Researcher: The target is the minor tail protein, or possibly one domain of it: MATASAVVTRRGNDSFRGLFSDTWAVKCTLNPGSLADGVGETDDVTVPGVALGDMVIGASLGVDLVGITVTGYVSAADTVKFRIQNESGSTVDLASSTMRLVVVRMV

The starting minibinder is: GLRERMRDSLEGIAEIYAEMGGDFSEQQMLQGFKLFVRRALKEKGKEMSKREKRRVLRSIYEELEQEEESEVLERMKEALEETIEELQ

Backbone model:
Amino acid sequence: MATASAVVTRRGNDSFRGLFSDTWAVKCTLNPGSLADGVGETDDVTVPGVALGDMVIGASLGVDLVGITVTGYVSAADTVKFRIQNESGSTVDLASSTMRLVVVRMV
Amino acid sequence: GLRERMRDSLEGIAEIYAEMGGDFSEQQMLQGFKLFVRRALKEKGKEMSKREKRRVLRSIYEELEQEEESEVLERMKEALEETIEELQ
């Protein structure tokens, strides 16, 4: 159970005029800690209003990610999962840092 | 139509990436653009043949070549090209 301390900005954006109705910009502090080679972790992030089918078009973590993969996806209403996977060949001790996500809804 | 709506959406995504500066890698931007292109064709282009889909994507690509080059624009064009190849 993670704290729901994410900062979420939800907007309609007229500049999209095409196929999007909403965007969510999400910021949250994570402390992933130590990840052995071949190991990953997934964290739940509460993002009010997102739904299955919404797209995570950006996922980042504010550390040097050499050999680390980060991804995001909507897994349920109001929930985005953020995945960190270490394939670097070494154990990596990640610092506490800011995660960012961008989610969009196609209409 | 679909072409114009997709082009406008891609430009909106590009604006988001540009506003966030270096927060996202080139690979992440590429995958985000591809995710959008694939989803848009799947959900909004159900009645289109592969050839029609490729034609739409090429039309958008050609329009983008008229714009000033940027890292984000290159990732957008790359996403279109890769999706066109997948539709061969």
């Amino acid at each position: 159970m993670a704290t729901a301390s994410a900062v979420v900005t939800r907007r309609g954006n007229d500049s999209f005029r095409g196929l999007f109705s909403d965007t969510w910009a999400v910021k949250c502090t994570l402390n992933p800690g130590s990840l052995a080679d071949g190991v990953g972790e997934t964290d739940d992030v509460t993002v009010p209003g997102v739904a299955l089918g919404d797209m995570v078009i950006g996922a980042s973590l504010g550390v040097d990610l050499v050999g680390i993969t980060v991804t995001g996806y909507v897994s349920a209403a109001d929930t985005v999962k953020f995945r960190i996977q270490n394939e670097s060949g070494s154990t990596v001790d990640l610092a506490s840092s800011t995660m960012r996500l961008v989610v969009v809804r196609m209409v | 139509g679909l072409r114009e709506r997709m082009r406008d959406s891609l430009e909106g995504i590009a604006e988001i990436y540009a506003e966030m500066g270096g927060d996202f890698s080139e690979q992440q931007m590429l995958q985000g653009f591809k995710l959008f292109v694939r989803r848009a064709l799947k959900e909004k282009g159900k009645e289109m043949s592969k050839r029609e889909k490729r034609r739409v994507l090429r039309s958008i690509y050609e329009e983008l070549e008229q714009e000033e080059e940027s890292e984000v624009l290159e990732r957008m064009k790359e996403a279109l090209e890769e999706t066109i190849e997948e539709l061969q």

Modeller: Every structure and outcome here reflects a prediction model's view of the interface, not a laboratory measurement.

Researcher: The binder's G12, on its first helix, only grazes the target's F16. Is predicted binding weaker or stronger with G12→I?

Modeller: Stronger. The isoleucine rests against the target's F20, although the binder's I16 loses touch with F16. A hydrophobic side chain probably covers aromatic surface that glycine leaves bare, and it also suits a helix better. This design becomes the incumbent.

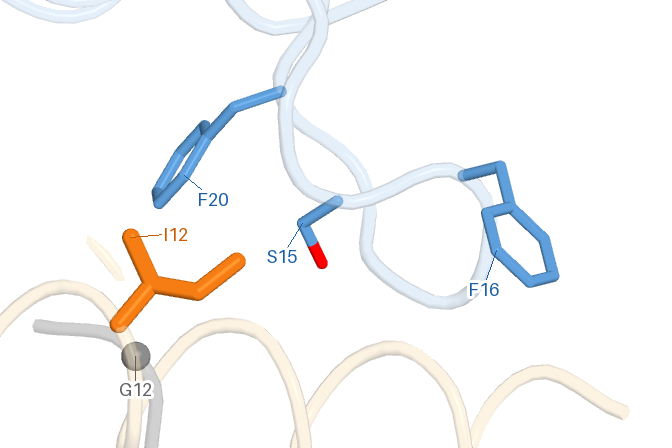
G12→I beside the target's F16 and F20, with the old side chain gray, the new one orange and target residues blue. The close-ups each come from a single predicted structure, whose polar contacts are dashed; the text goes by what most predictions agree on, which may be fewer bonds.

Researcher: Next is I12→R/Y17→M/F24→Y/R39→S. Besides I12's contact, Y17 hydrogen-bonds to the target's I57 backbone, F24 lies across G58, A59, S60 and V102, and R39 bonds to the G53 backbone while touching M55 and M106. Does this weaken or strengthen the modelled association?

Modeller: It weakens it greatly, leaving no reliable bound arrangement. Putting a charge beside the target's F20 or shortening the binder's R39 could each be costly, but the four swaps can't be separated.

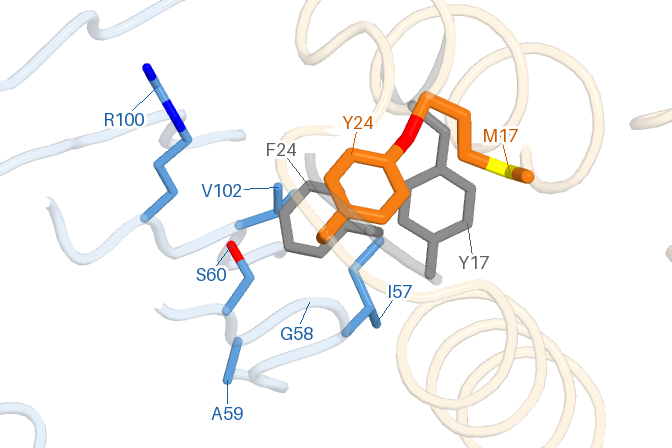
F24→Y and Y17→M overlaid on the incumbent's pose, near the target's I57 to S60 and V102.

Researcher: I only have budget for variants expected to improve binding. Does R5→N/Q28→I qualify? R5 touches the target's G18 and L19, bonding to the G18 backbone, and Q28, on the second helix, bonds to the A59 backbone.

Modeller: It doesn't; predicted binding falls sharply and the placement becomes uncertain. Asparagine may lack arginine's reach, and isoleucine's side chain cannot hydrogen-bond. Either could be responsible.

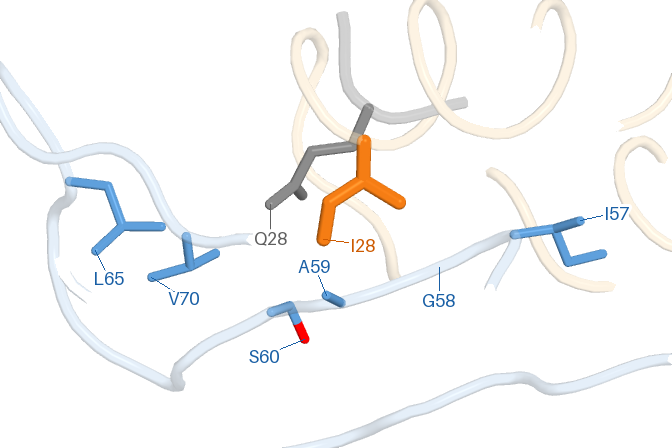
Q28→I overlaid on the incumbent's pose, near the target's G58, A59 and S60.

Researcher: If L2→V/I13→Y/L35→P/A40→V were built, would it beat the incumbent? I13 sits against the target's F20 and I57, and L35 against M55. L2 brushes L19, while A40 brushes L19 and M106.

Modeller: Probably not; it is predicted to fall far short, with no dependable binding mode. Proline inside the second helix is a natural suspect because it breaks helical hydrogen bonding, though tyrosine might also crowd the target's F20 and I57.

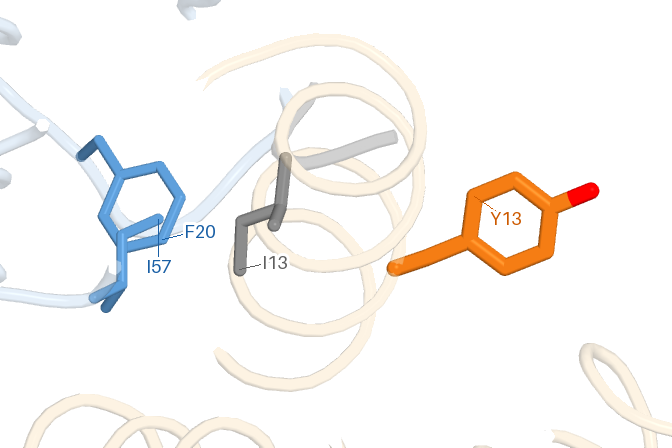
I13→Y overlaid on the incumbent's pose, beside the target's F20 and I57.

Researcher: E43, on the second helix, leans on the target's M106. Is the binder predicted to bind better with E43→A?

Modeller: No, much worse, and the complex is no longer well defined. Glutamate's carbon chain may help cover the methionine where alanine cannot reach, but that one contact hardly explains so large a drop.

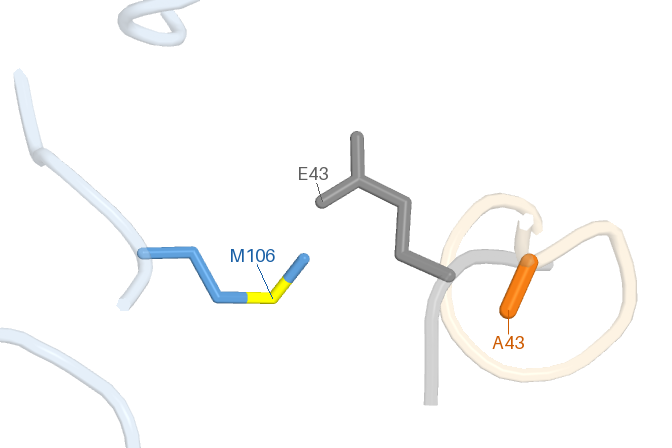
E43→A overlaid on the incumbent's pose, beside the target's M106.

Researcher: Take Q28→L alone, replacing the glutamine that bonds to the target's A59 backbone. Weaker or stronger in the prediction?

Modeller: Far weaker, with no convincing pose. Leucine is similar in bulk but has no amide, so the exposed backbone of the target's strand probably favors a polar partner. That also fits the earlier design with isoleucine here.

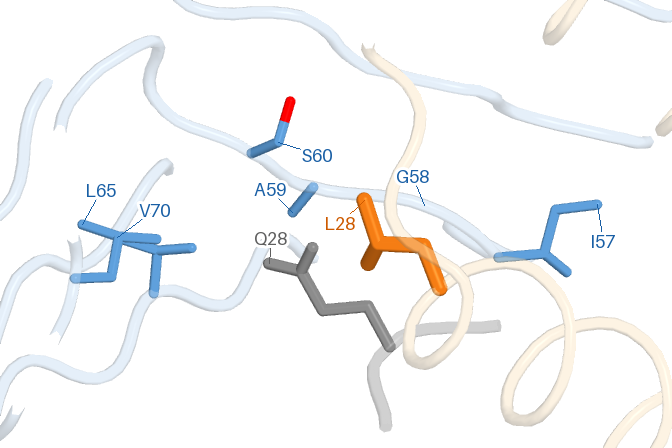
Q28→L overlaid on the incumbent's pose, near the target's G58, A59 and S60.

Researcher: The binder's E19, on the first helix, has no lasting contact with the target. Does E19→D weaken or strengthen the computed association?

Modeller: It does neither. Aspartate keeps the charge and likewise finds no regular partner, so the interface presumably changes little. The incumbent stays.

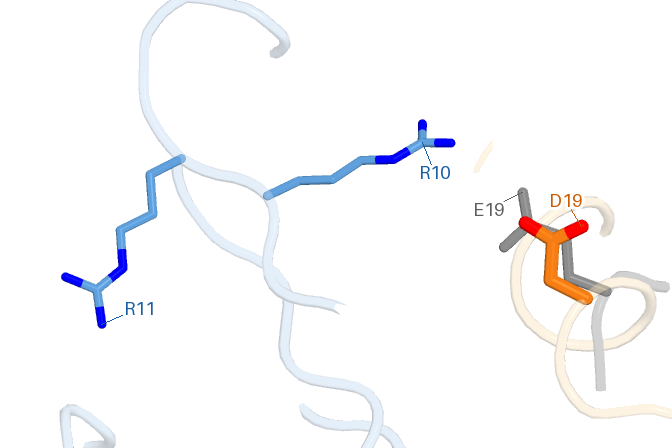
E19→D with the target's R10 and R11.

Researcher: A40 only skims the target's L19 and M106. Does A40→T earn a place in my budget?

Modeller: It doesn't; predicted binding drops steeply and the docking is unreliable. Threonine brings a hydroxyl toward two hydrophobic residues, and it branches close to the backbone, which helices tolerate poorly. The valine tried here shares that branching, so shape may be the problem.

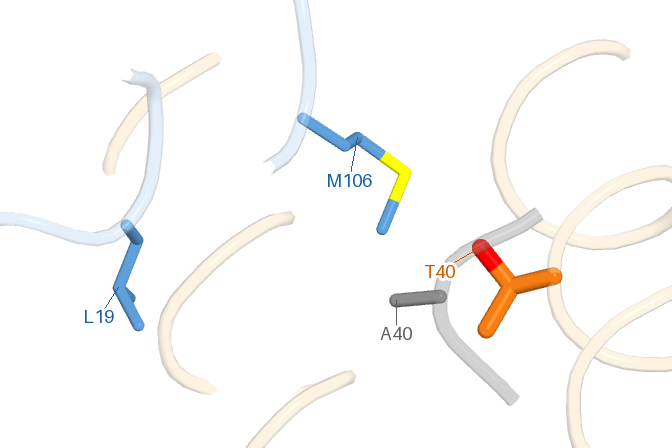
A40→T beside the target's L19 and M106.

Researcher: Would E19→W/D23→E outdo the incumbent? E19 has no regular partner. D23, in the loop after the first helix, lies against the target's R100 in a salt bridge, and its backbone bonds to S60.

Modeller: Probably not; the prediction has it falling short. The new E23 keeps all those contacts and W19 gains none, so the contacts don't explain the decline.

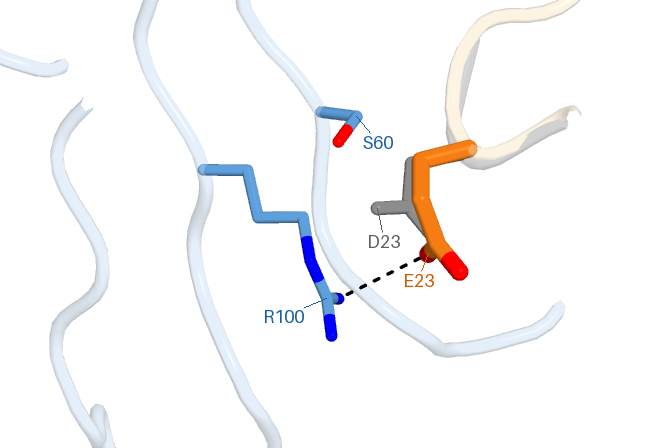
D23→E beside the target's S60 and R100.

Researcher: R5 meets the target's G18 and L19, while S9 bonds to the L19 backbone and touches F20. Is modelled binding better with R5→S/S9→I?

Modeller: No, far worse, and the binder has no clear seat on the target. Both designs that shorten R5 fare badly, suggesting its reach matters, but neither changes it alone. Isoleucine could also be too bulky at position 9.

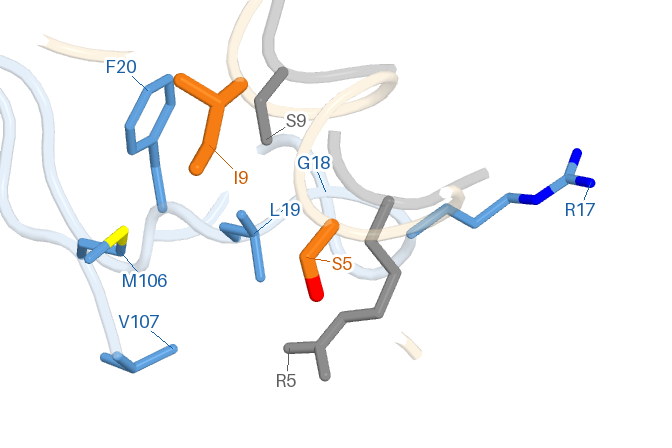
S9→I and R5→S overlaid on the incumbent's pose, near the target's G18, L19 and F20.

Researcher: Now D23→A/A40→F. D23 has its salt bridge to the target's R100 and backbone bond to S60, and A40 just reaches L19 and M106. Weaker or stronger, as computed?

Modeller: Stronger, and this is the new incumbent. A23 gives up R100 but keeps the backbone bond, while F40 settles against M106. Elsewhere, the binder's I12 gains the target's F16 and L19, and R5 bonds to the V107 backbone. The binder's S9 loses its bond to L19, F36 leaves L19, and M20 leaves R100.

An aromatic ring pairs well with methionine and, unlike threonine or valine, doesn't branch next to the backbone. That may explain the gain, though neither swap is tested alone.

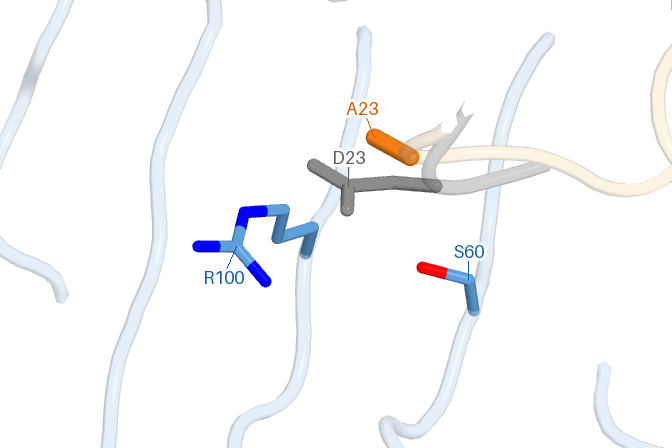
D23→A beside the target's S60 and R100.

Researcher: Does I12→W/K44→Y/Q66→D/E71→K weaken or strengthen the predicted association? I12 now touches the target's F16, R17, L19 and F20, and K44 touches M106 and bonds to the V107 backbone. Q66 and E71, on the third and fourth helices, have no steady partners.

Modeller: It weakens it. W12 keeps the target's F20 but trades the rest for R11, G12, N13 and a hydrogen bond to T23. Y44 keeps lysine's contacts and adds L19. Among other shifts, the binder's S9 regains its bond to L19, but R5 loses V107, F36 loses M55 and F40 loses M106. The larger rings may disturb the fit, despite making new contacts.

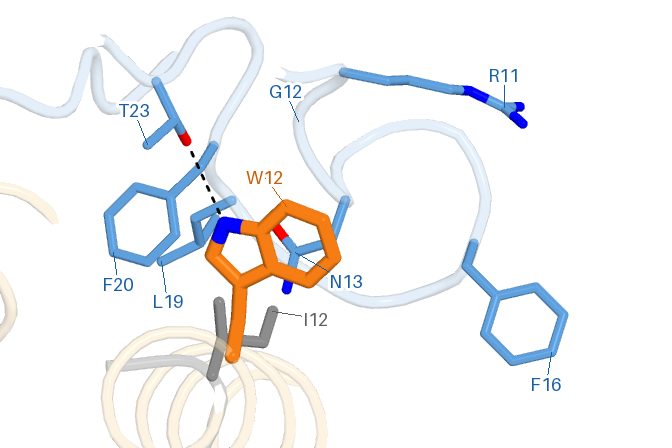
I12→W among the target's R11, N13, F16, F20 and T23.

Researcher: Is G32→T/L35→K/F36→N/R39→H worth funding? On the second helix, G32 grazes the target's I57 and L35 grazes M55 and V56. F36 presses on F20, M55 and M106, and R39 touches M55 and bonds to the G53 backbone.

Modeller: It isn't; expected binding plunges, with no trustworthy pose. These swaps turn a largely nonpolar helix face polar opposite a hydrophobic patch. Losing F36 seems especially costly, but it isn't isolated.

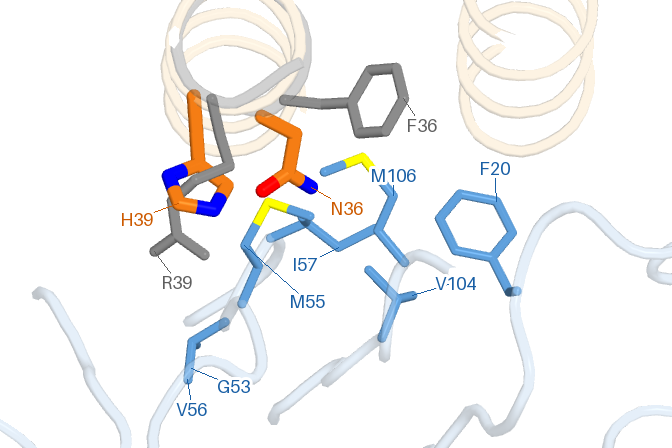
F36→N and R39→H overlaid on the incumbent's pose, near the target's F20, G53, M55 and M106.

Researcher: Would Y17→F/E47→S/E68→P/K77→L beat the incumbent? Y17 rests on the target's I57 and bonds to its backbone. E47 and E68, in loops, and K77, on the fourth helix, make no lasting contact.

Modeller: Most likely, yes; predicted binding improves, and all four swaps are carried forward. F17 still rests on the target's I57, so the hydroxyl appears dispensable. The other three remain off the interface and might act through the binder's own fold. The contacts don't show where the gain comes from.

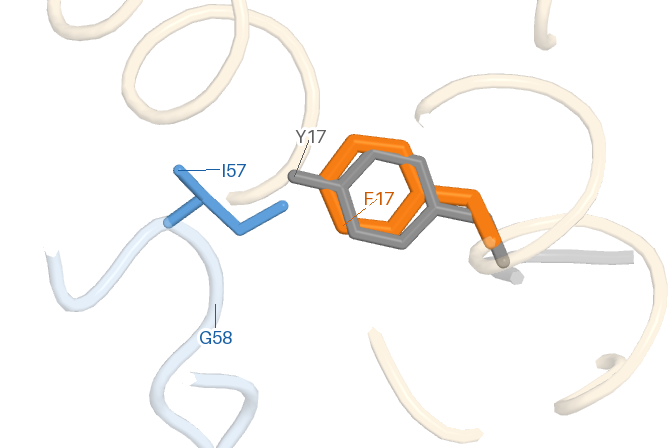
Y17→F beside the target's I57 and G58.

Researcher: Is predicted binding better with I12→G/Q28→N/F40→V/E62→A? I12 covers the target's F16, R17, L19 and F20, and F40 covers M106. Q28 now leans on S60, without its bond to A59, and E62 has no steady contact.

Modeller: No, much worse, and the binder's position is in doubt. The design removes two hydrophobic contacts acquired earlier, which probably contributes. Asparagine is polar but shorter than glutamine, so length could matter at position 28 too.

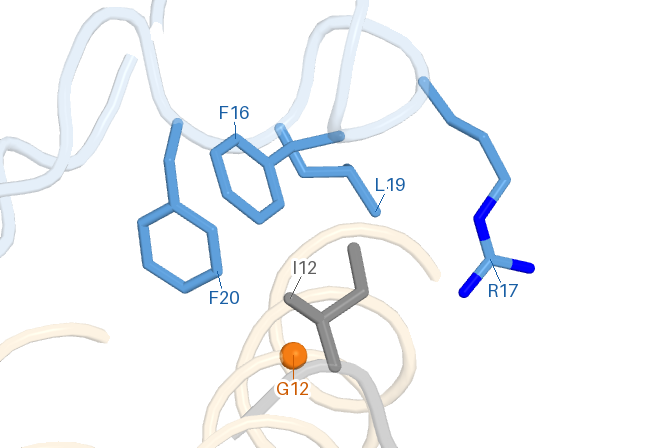
I12→G overlaid on the incumbent's pose, beside the target's F16, R17, L19 and F20.

Researcher: M29, on the second helix, makes no regular contact with the target. Weaker or stronger in the model with M29→I?

Modeller: Neither. Isoleucine also stays clear of the target, and one hydrophobic residue probably stands in adequately for the other. The incumbent is unchanged.

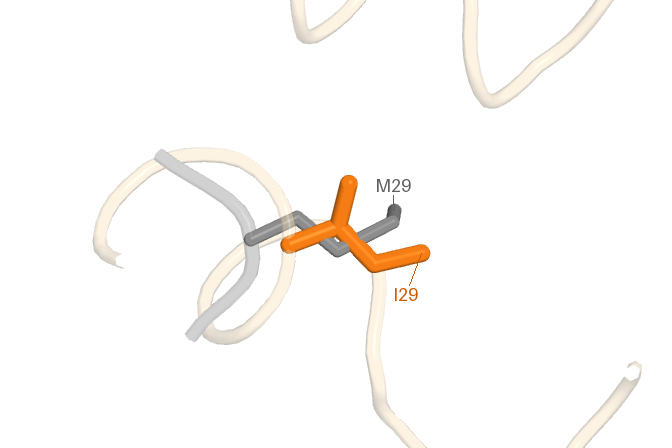
M29→I, with no target residue close enough to draw.

Researcher: E74 sits on the fourth helix, away from the target. Does E74→R weaken or strengthen the expected association?

Modeller: It does neither, so it isn't kept. Arginine finds no partner on the target, which is probably why reversing the charge matters so little.

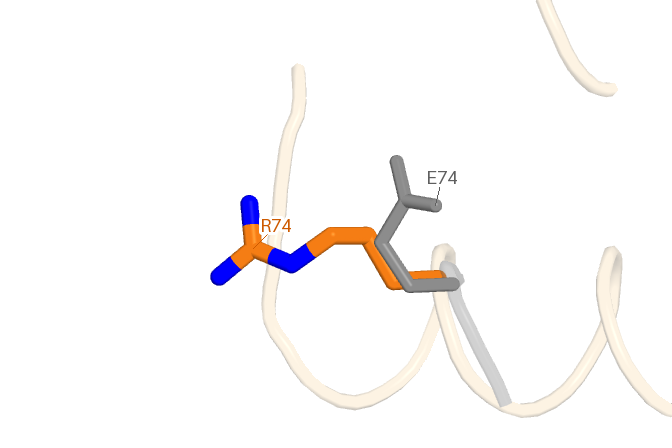
E74→R, with no target residue close enough to draw.

Researcher: M6 and A18 are on the first helix, neither in steady contact with the target. Does M6→L/A18→D qualify for my budget?

Modeller: It doesn't; predicted binding is flat. Neither new residue engages the target. The binder's I16 picks up the target's T23 and M20 regains R100, apparently to little effect.

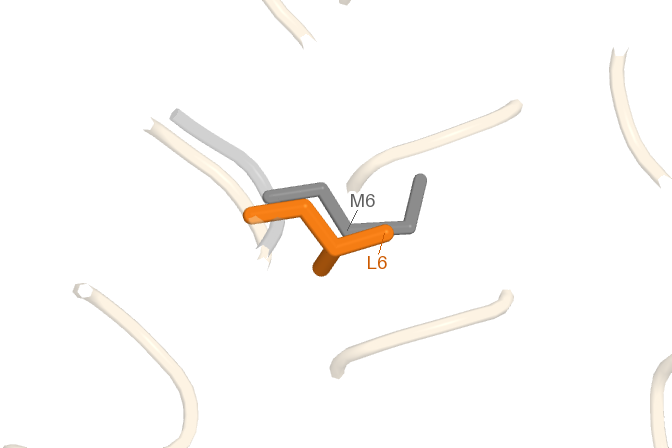
M6→L, with no target residue close enough to draw.

Researcher: Which design is best overall?

Modeller: The one carrying G12→I/Y17→F/D23→A/A40→F/E47→S/E68→P/K77→L. It has a confidently modelled interface and is predicted to bind far better than the start. Its sequence is: GLRERMRDSLEIIAEIFAEMGGAFSEQQMLQGFKLFVRRFLKEKGKSMSKREKRRVLRSIYEELEQEPESEVLERMLEALEETIEELQ

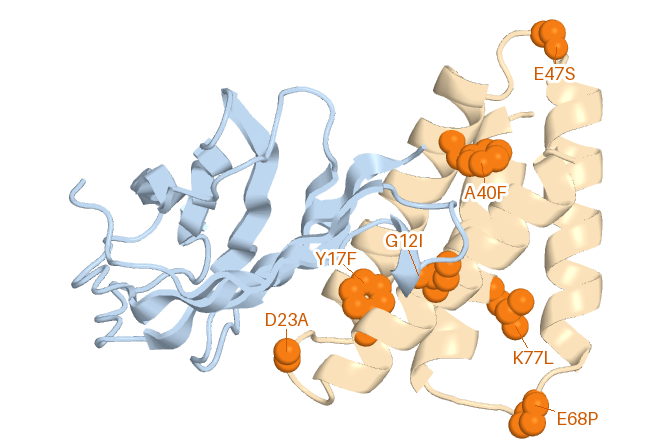
The final complex, with the target pale blue, the binder pale orange and side chains that differ from the start as orange spheres.

Researcher: What does this target want from a binder?

Modeller: The predictions favor broad hydrophobic coverage from the first two helices. On the first, I12 and I13 meet the target's F20, with I12 extending to F16 and L19. The binder's I13 and F17 cover I57, while I16, M20 and the loop's F24 cover V102. On the second, L35, F36 and F40 cover the target's M55 and M106.

Around that core they favor long polar side chains: R5 and K44 reaching the target's V107 backbone, R39 reaching the G53 backbone, E43 against M106, and Q28 beside S60. Only E43 and Q28 among these are tested by single swaps. Salt bridges look less important: the one to the target's R100 can go, and although the binder's E19 pairs with R11 in the final model, its value there is untested.

They argue against leucine at binder position 28, alanine at 43 and threonine at 40. Less certainly, since those swaps come in groups, they disfavor shortening R5 or R39, putting charge or excess bulk at 12, and placing proline or polar residues on the second helix's hydrophobic face.